# Shaping a Minibinder for a Plant NAC Protein

Our target was a NAC domain-containing protein from the flowering-plant group Pentapetalae, possibly just one domain of it. Our binder was a helical miniprotein of 65 residues. Every structure and binding effect here was computed, not measured.

The target sequence: MVDRDSSEAHMSIAASSIFPGFRFCPTDEELISYYLRKKLDGDEDSVQVISELELCTFEPWDLPEKSFIQSDNEWFFFSPRGRKYPNGSQSKRATECGYWKATGKERVVKSGQNVIGTKRTLVFHLGRAPKGERTEWIMHEYCVNDKSQVNSLIFFFC

The starting binder: QFFKRLRQLKLKKQILEFNDWRLEQYLKKNKGDEETKEERRKFREMKSIAEKAFKKMMEEYKKLQ

This is the structural model for those sequences.
Amino acid sequence: MVDRDSSEAHMSIAASSIFPGFRFCPTDEELISYYLRKKLDGDEDSVQVISELELCTFEPWDLPEKSFIQSDNEWFFFSPRGRKYPNGSQSKRATECGYWKATGKERVVKSGQNVIGTKRTLVFHLGRAPKGERTEWIMHEYCVNDKSQVNSLIFFFC
Amino acid sequence: QFFKRLRQLKLKKQILEFNDWRLEQYLKKNKGDEETKEERRKFREMKSIAEKAFKKMMEEYKKLQ
Repeated sequence: MVDRDSSEAHMSIAASSIFPGFRFCPTDEELISYYLRKKLDGDEDSVQVISELELCTFEPWDLPEKSFIQSDNEWFFFSPRGRKYPNGSQSKRATECGYWKATGKERVVKSGQNVIGTKRTLVFHLGRAPKGERTEWIMHEYCVNDKSQVNSLIFFFC
Repeated sequence: QFFKRLRQLKLKKQILEFNDWRLEQYLKKNKGDEETKEERRKFREMKSIAEKAFKKMMEEYKKLQ
């Protein structure tokens, strides 16, 4: 609940200027094994650099300004796992202007030989499903193996 | 502005903690890499400095209350 304040928009500049040799460039493995795992284990103070929001309540072009770590082309969010809706749908991927469409199958993410989670890619389409027009907004959704998780991690880019 | 600086220090500490963890994972796979051990020592020192600065600012805030 750290991130309602727009002053968060300056974090990436401060991080860059204070420790130039220290990059926030996590790999798929690190996103799952450090960030998503800590979030799911309740260690929220350690992962506050990644904002939490309900993804589909915003259009993709509004998401960059809501990210805690500012960047020109890539952003990170935690998103609550889908909730049961009256029609039985688990999570909603539609926005006011369009929808997120999965491309291909979920892929496994490994640490060494061990599978630690999965990664799914989605592309935003303008208009109404299924006839929307494909855009350049892309997200990867990361999940851990166990089914008791309450959050996923989103790597969003354009 | 005071709270903005406190948040920036906490976030800096968190990024340093991530990089400390990242170097630890590397060292588990590459035991005896002295260059990486030295780099990790620098990260841990910077994390300690940021934590102390954060605690000092919190103490100043409490005195103003």

The site combined helices and loops. It offered hydrophobic side chains, including target I18, F19, F22, P26, Y34, Y35, V49 and F68, along with acidic residues and exposed backbone.

The starting binder met it mainly with its first helix. Binder L11, F18 and W21 supplied packing, Q14 hydrogen-bonded to the target backbone, and R22 paired with target E30. The second helix contributed F43 and M46. Each mutant was compared with the current lead, initially this starting design.

## 1. R7M and F18W

Introduced into this binder, R7M and F18W were a large setback for predicted binding. Binder R7 had only grazed target F68, whereas F18 had nestled against target P26, E30, Y34 and Y35. The mutant could not be placed reliably. Perhaps tryptophan fitted that pocket poorly, though neither substitution was tested alone.

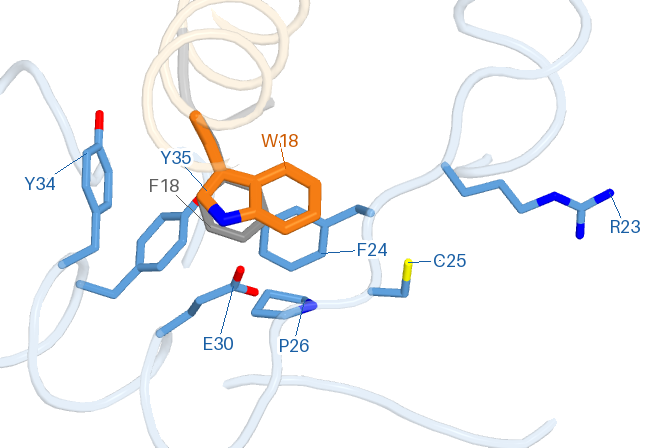
F18W beside target P26, E30, Y34 and Y35, with the old side chain gray, the new one orange and target residues blue. In every panel, a dashed line is a polar contact in that particular model; some don't hold up in repeat predictions, and the text doesn't count them.

## 2. Q14H and R22F

When introduced together, Q14H and R22F impaired modelled binding. Binder Q14 had hydrogen-bonded to the backbone of target D45, Q48 and V49, while R22 had engaged target E30 and the C25 backbone. No dependable pose emerged, plausibly because the rings could not reproduce those polar links.

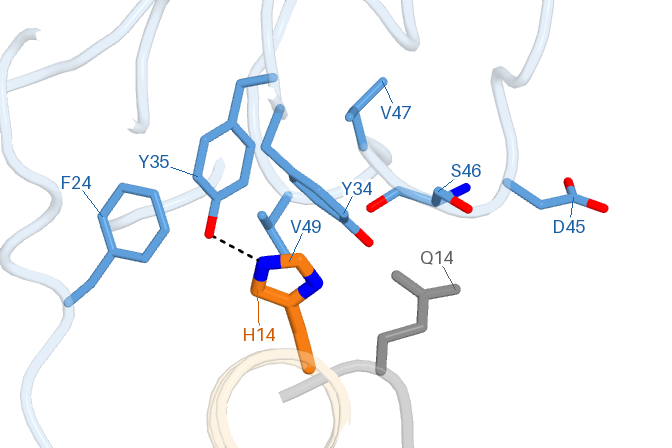
Q14H near target D45, S46, V47 and V49.

## 3. L11S and L16K

Due to L11S and L16K, the predicted interaction was severely undermined. Binder L11 had rested on target V49 and F68, and L16 on target F22. Polar replacements probably sacrificed hydrophobic burial, although the mutant's position was uncertain.

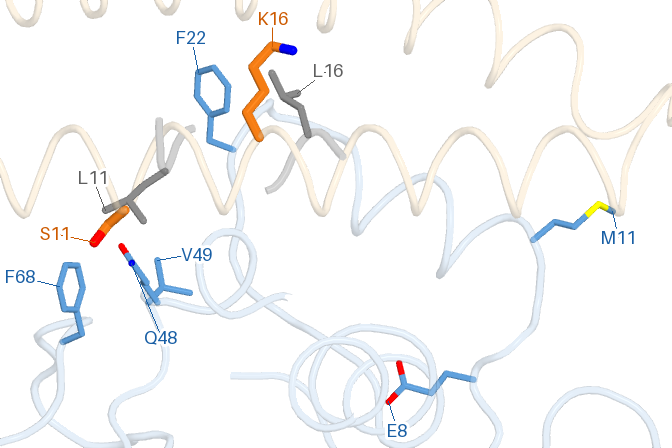
L11S and L16K with target F22, V49 and F68.

## 4. L11M, K12R and I15V

Together, L11M, K12R and I15V were a roughly neutral change for computed binding. The methionine kept target V49 and F68 and added A14 and I69, while the valine reached target F22. The arginine lost lysine's contacts with target I18 and F19. Gains and losses may have cancelled, and the current lead stayed.

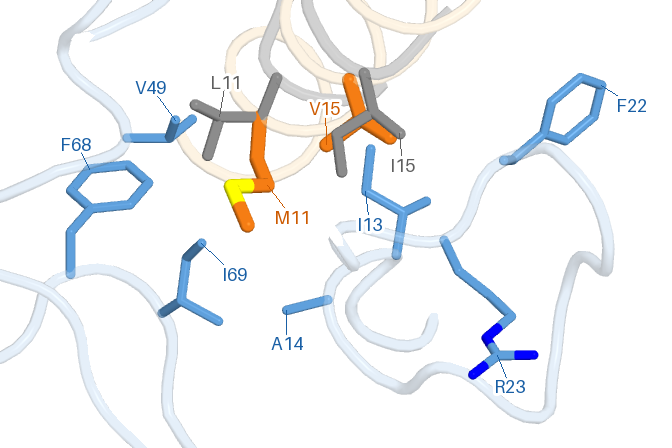
L11M and I15V among target A14, F22, V49, F68 and I69.

## 5. L11F and W21L

When introduced into this binder, L11F and W21L greatly impaired predicted binding. Binder W21 had covered target E30, S33 and Y34. Leucine offers less surface, and phenylalanine may have crowded target V49 and F68, but there was no trustworthy pose to check either idea.

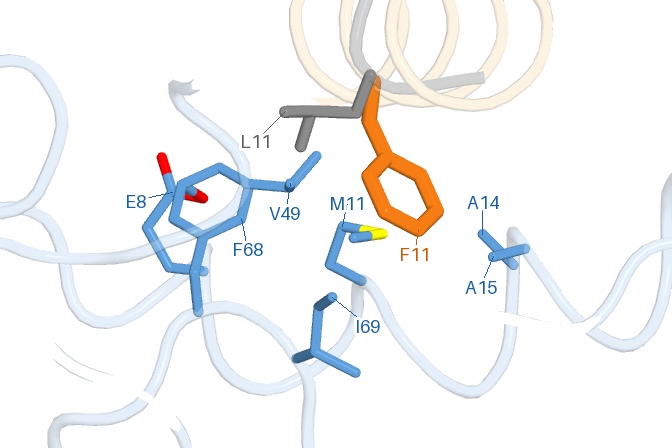
L11F, laid onto the earlier design's pose, near target V49, F68 and I69.

## 6. K4F and Q8K

With K4F and Q8K, the modelled interaction was essentially undisturbed. Neither position, early in the binder's first helix, touched the target consistently before or after. The substitutions were not kept.

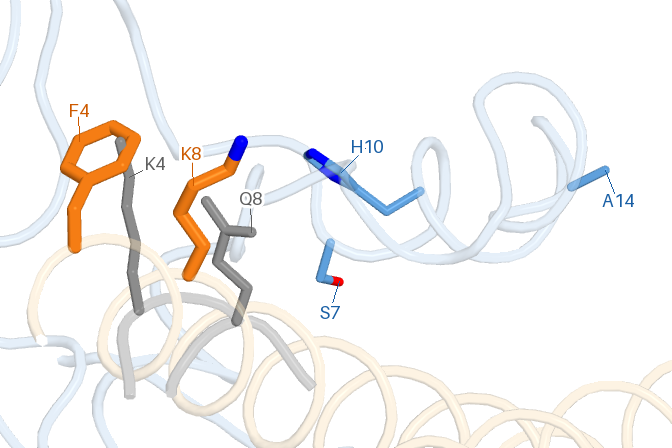
Q8K and K4F with target S7, H10 and A14.

## 7. F43Y and K55D

Introduced into the second helix, F43Y and K55D were about neutral for predicted binding. The pose shifted, and binder residue 43 traded target F22 for G21, while residue 55 still had no steady partner. The starting design remained the current lead.

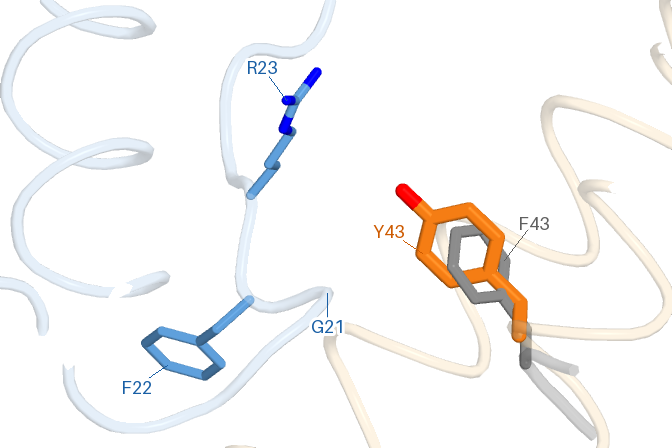
F43Y beside target G21, F22 and R23.

## 8. Q1S and Q14Y

When introduced together, Q1S and Q14Y improved computed binding. The tyrosine kept the backbone hydrogen bond to target D45 but lost those to Q48 and V49. The binder shifted, bringing K10 against target F68 and adding packing between R22 and target E30, which may have compensated. Binder residue 1 made no lasting contact either way. Both substitutions entered the current lead.

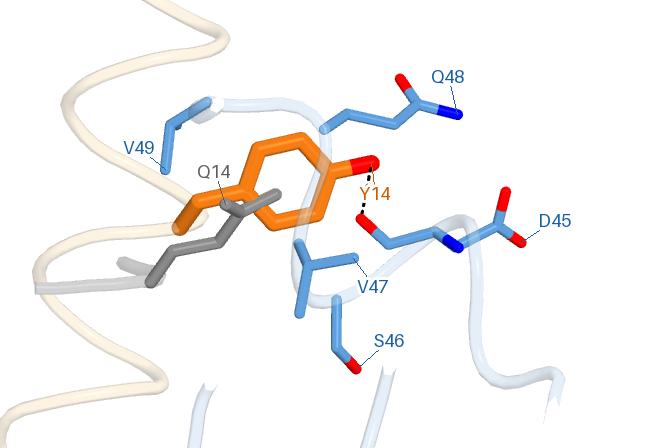
Q14Y alongside target D45, S46, Q48 and V49.

## 9. Y14R, F18Y and R22Y

Due to Y14R, F18Y and R22Y, the predicted interaction was badly undermined. These binder positions had held the target's D45 region, its Y34 pocket and E30, respectively. No convincing arrangement remained. A lost salt bridge or a buried hydroxyl could have contributed, but we cannot separate the effects.

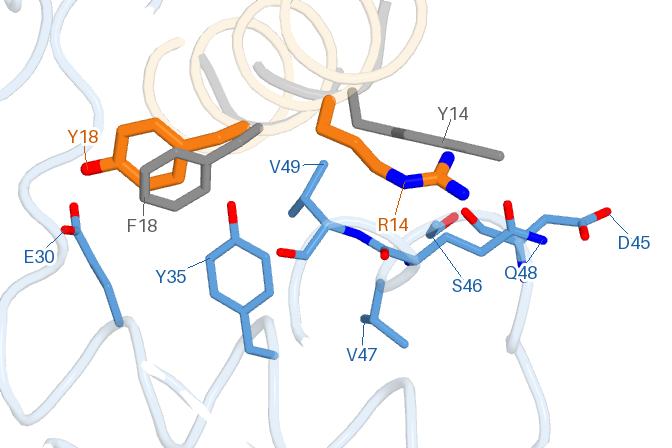
F18Y and Y14R, laid onto the earlier design's pose, near target E30, Y35, D45 and V49.

## 10. Y14Q, N19E and E45A

Introduced into the current lead, Y14Q, N19E and E45A were an improvement for modelled binding. Glutamine recovered its backbone bonds to target Q48 and V49. Binder E19 leaned on target F22, which asparagine had only brushed, and binder residue 45 stayed outside the interface.

The pose moved again, away from target F68 and I69. Binder R7, Q8 and L11 now met target M11, the S12 backbone and I13, respectively. Notice that both removing and restoring Q14 accompanied predicted gains, so the context probably mattered. All three substitutions were carried forward.

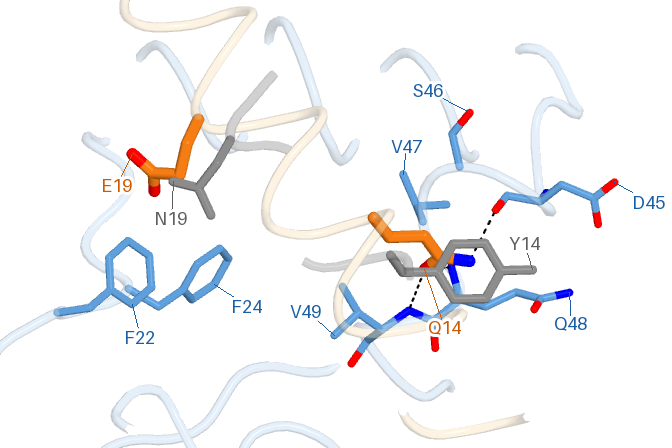
Y14Q and N19E with target F22, D45, Q48 and V49.

## 11. F3K, L11V and F18V

When introduced into this binder, F3K, L11V and F18V impaired predicted binding. Binder V18 kept target E30, Y34 and Y35 but lost F24 and P26, suggesting a less completely filled pocket. In the shifted pose, V11 exchanged target I13 for F24, F68 and I69, and backbone bonds to target S12 and S17 disappeared. Binder residue 3 remained unengaged.

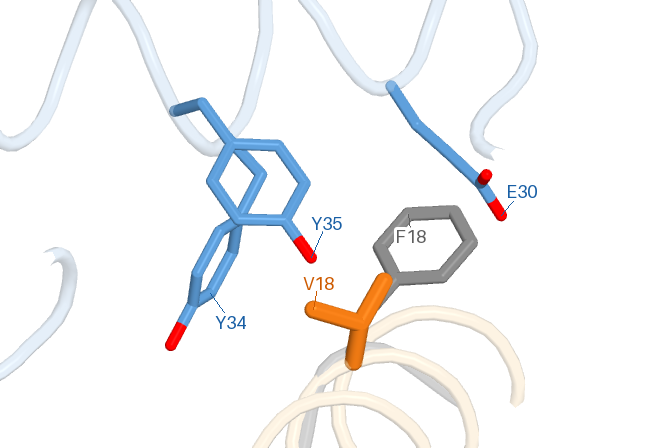
F18V, with the old binder laid onto the new pose, beside target E30, Y34 and Y35.

## 12. L11M and K12Y

Due to L11M and K12Y, the computed interaction was undermined. The tyrosine lay against target A14, I18 and F19 but lacked lysine's bond to the target S17 backbone. The methionine left target I13 for F68 and I69, and binder Q8 released target S12. The new packing apparently did not repay the lost hydrogen bonds.

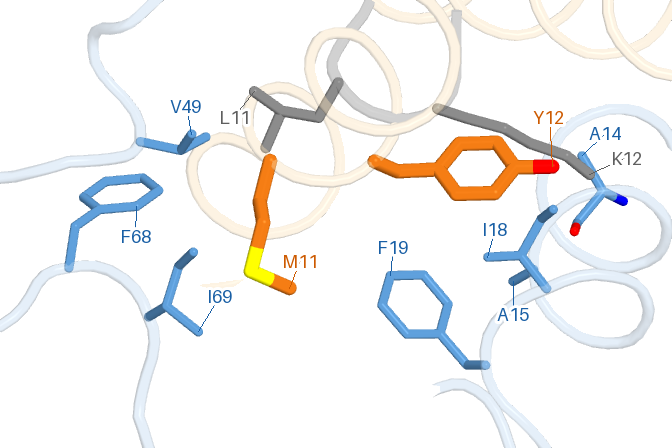
L11M and K12Y among target I18, F19, V49 and F68.

## 13. L11D, F18L and E19M

Together, L11D, F18L and E19M were a major setback for predicted binding. Aspartate put a charge where binder L11 had met the hydrophobic target residues I13 and V49, and leucine removed the ring facing target Y34 and Y35. Either could have been costly, as could the change beside target F22, but the pose was unresolved.

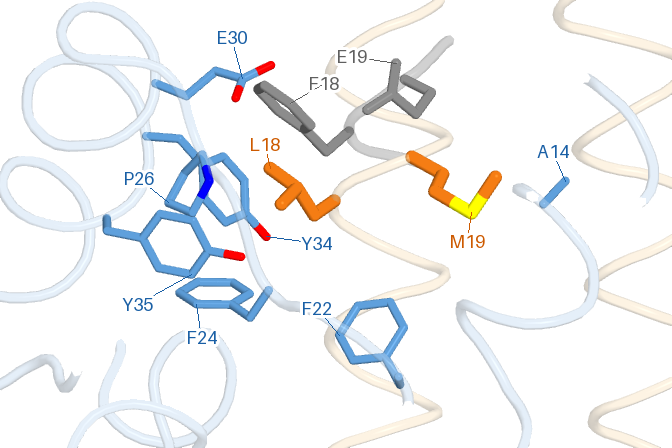
F18L and E19M near target F22, F24, P26, Y34 and Y35.

## 14. R22K and F43L

When introduced into the current lead, R22K and F43L impaired modelled binding. Lysine still touched target E30, but without the salt bridge or the bond to the target C25 backbone. Charge alone seemingly could not replace arginine's branched hydrogen-bonding group. However, binder residue 43 also lost target F19 and F22, so the cost may have been shared.

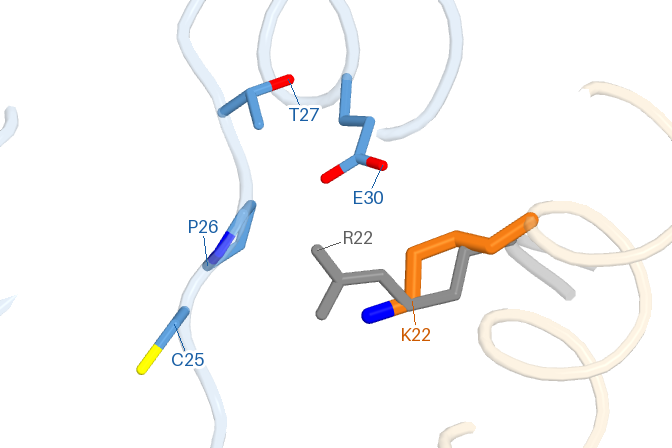
R22K beside target C25, P26, T27 and E30.

## 15. W21E and R22L

Due to W21E and R22L, the predicted interaction was sharply undermined. Binder W21 had lain across target E30 and Y34, and R22 had paired with that same glutamate. The binder found no well-defined placement. Adding an acid there while removing a base probably created repulsion.

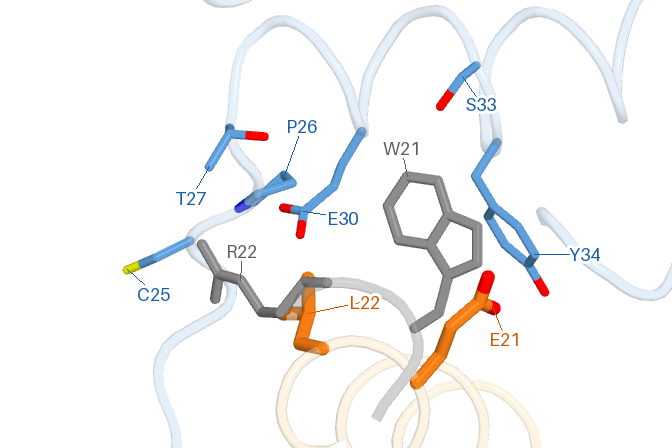
R22L and W21E near target C25, E30, S33 and Y34.

## 16. F3Q and E19R

Introduced into this binder, F3Q and E19R were a setback for computed binding. The local contacts did not explain it: binder residue 19 still touched target F22, and residue 3 still had no regular partner. The pose did shift, however, losing backbone bonds to target S12 and S17.

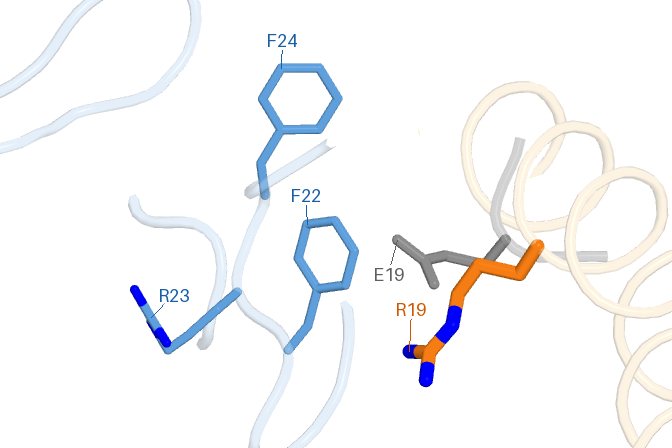
E19R with target F22, R23 and F24.

## 17. F18M and E19A

When introduced together, F18M and E19A strongly impaired predicted binding. No reliable complex was obtained. Flexible methionine may have been a poor stand-in for a flat ring among target F24, P26, Y34 and Y35, and alanine offered less reach toward target F22.

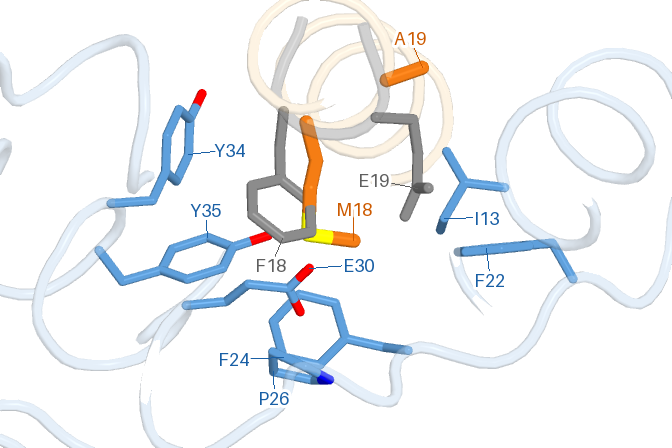
F18M and E19A among target F22, F24, P26, Y34 and Y35.

## 18. R7F and Q25R

Due to R7F and Q25R, the modelled interaction was reinforced. Binder F7 kept target M11 and added F68, both suitable neighbors for an aromatic ring. Farther along the helix, where Q25 had lacked a steady partner, R25 formed a salt bridge with target E29. Binder L11 also regained target F68. Either substitution could have driven the gain, and both joined the current lead.

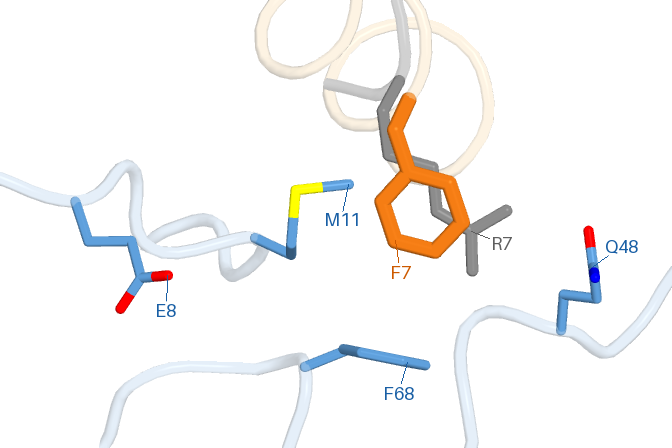
R7F near target M11, Q48 and F68.

## 19. K4A and E59A

Introduced into the current lead, K4A and E59A were a roughly neutral change for predicted binding. Binder residue 4 moved from target M11 to H10, and binder Q8 gained a bond to the H10 backbone. Residue 59, in the second helix, stayed uninvolved. Neither substitution was kept.

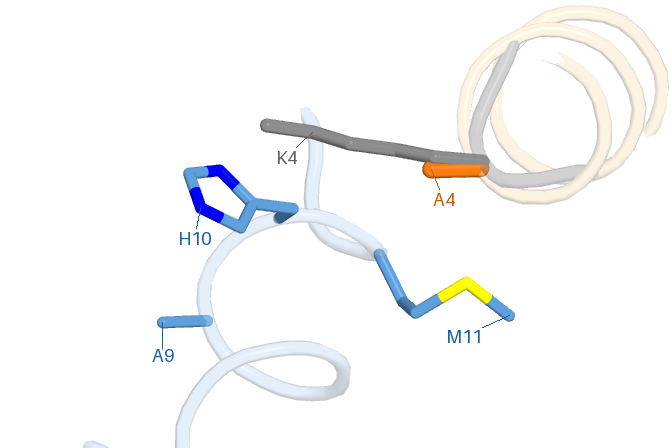
K4A beside target A9, H10 and M11.

## What this target wanted

The best design was mutant 18, predicted to bind far better than the start. It carried Q1S, R7F, N19E, Q25R and E45A, with glutamine restored at position 14.

The final binder: SFFKRLFQLKLKKQILEFEDWRLERYLKKNKGDEETKEERRKFRAMKSIAEKAFKKMMEEYKKLQ

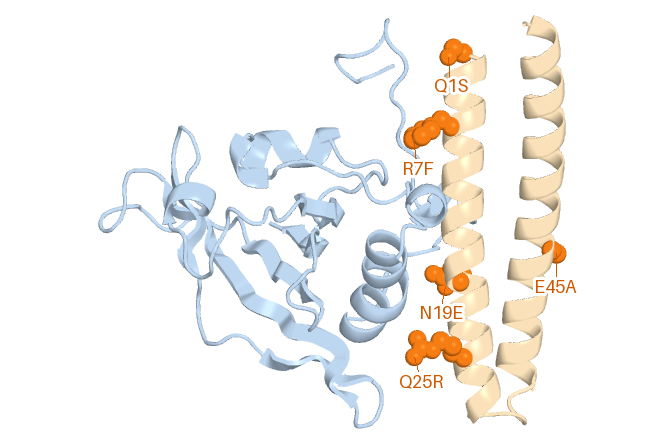
The final complex, with the target pale blue, the binder pale orange and side chains that differ from the start as orange spheres.

So what did the predictions favor? First, a hydrophobic stripe along the binder's first helix: F7 against target M11 and F68, L11 and I15 around target V49, F18 among target F24, P26, Y34 and Y35, and W21 over target E30 and Y34. Every mutant that replaced F18 fared worse, whether the new side chain was larger or smaller. From the second helix, F43 and M46 covered the area around target F19.

Second, they favored well-placed polar groups. Binder Q8, K12 and Q14 hydrogen-bonded to exposed target backbone, although tyrosine also served at position 14. Binder K10, R22 and R25 paired with target D45, E30 and E29, respectively, while E19 rested on target F22.

Finally, they argued against replacing F18, W21 or R22, even swapping that arginine for lysine, and against polar or aromatic residues at binder position 11, where methionine was tolerated in only one setting. Because substitutions always came in groups, these preferences remained inferences from recurring patterns.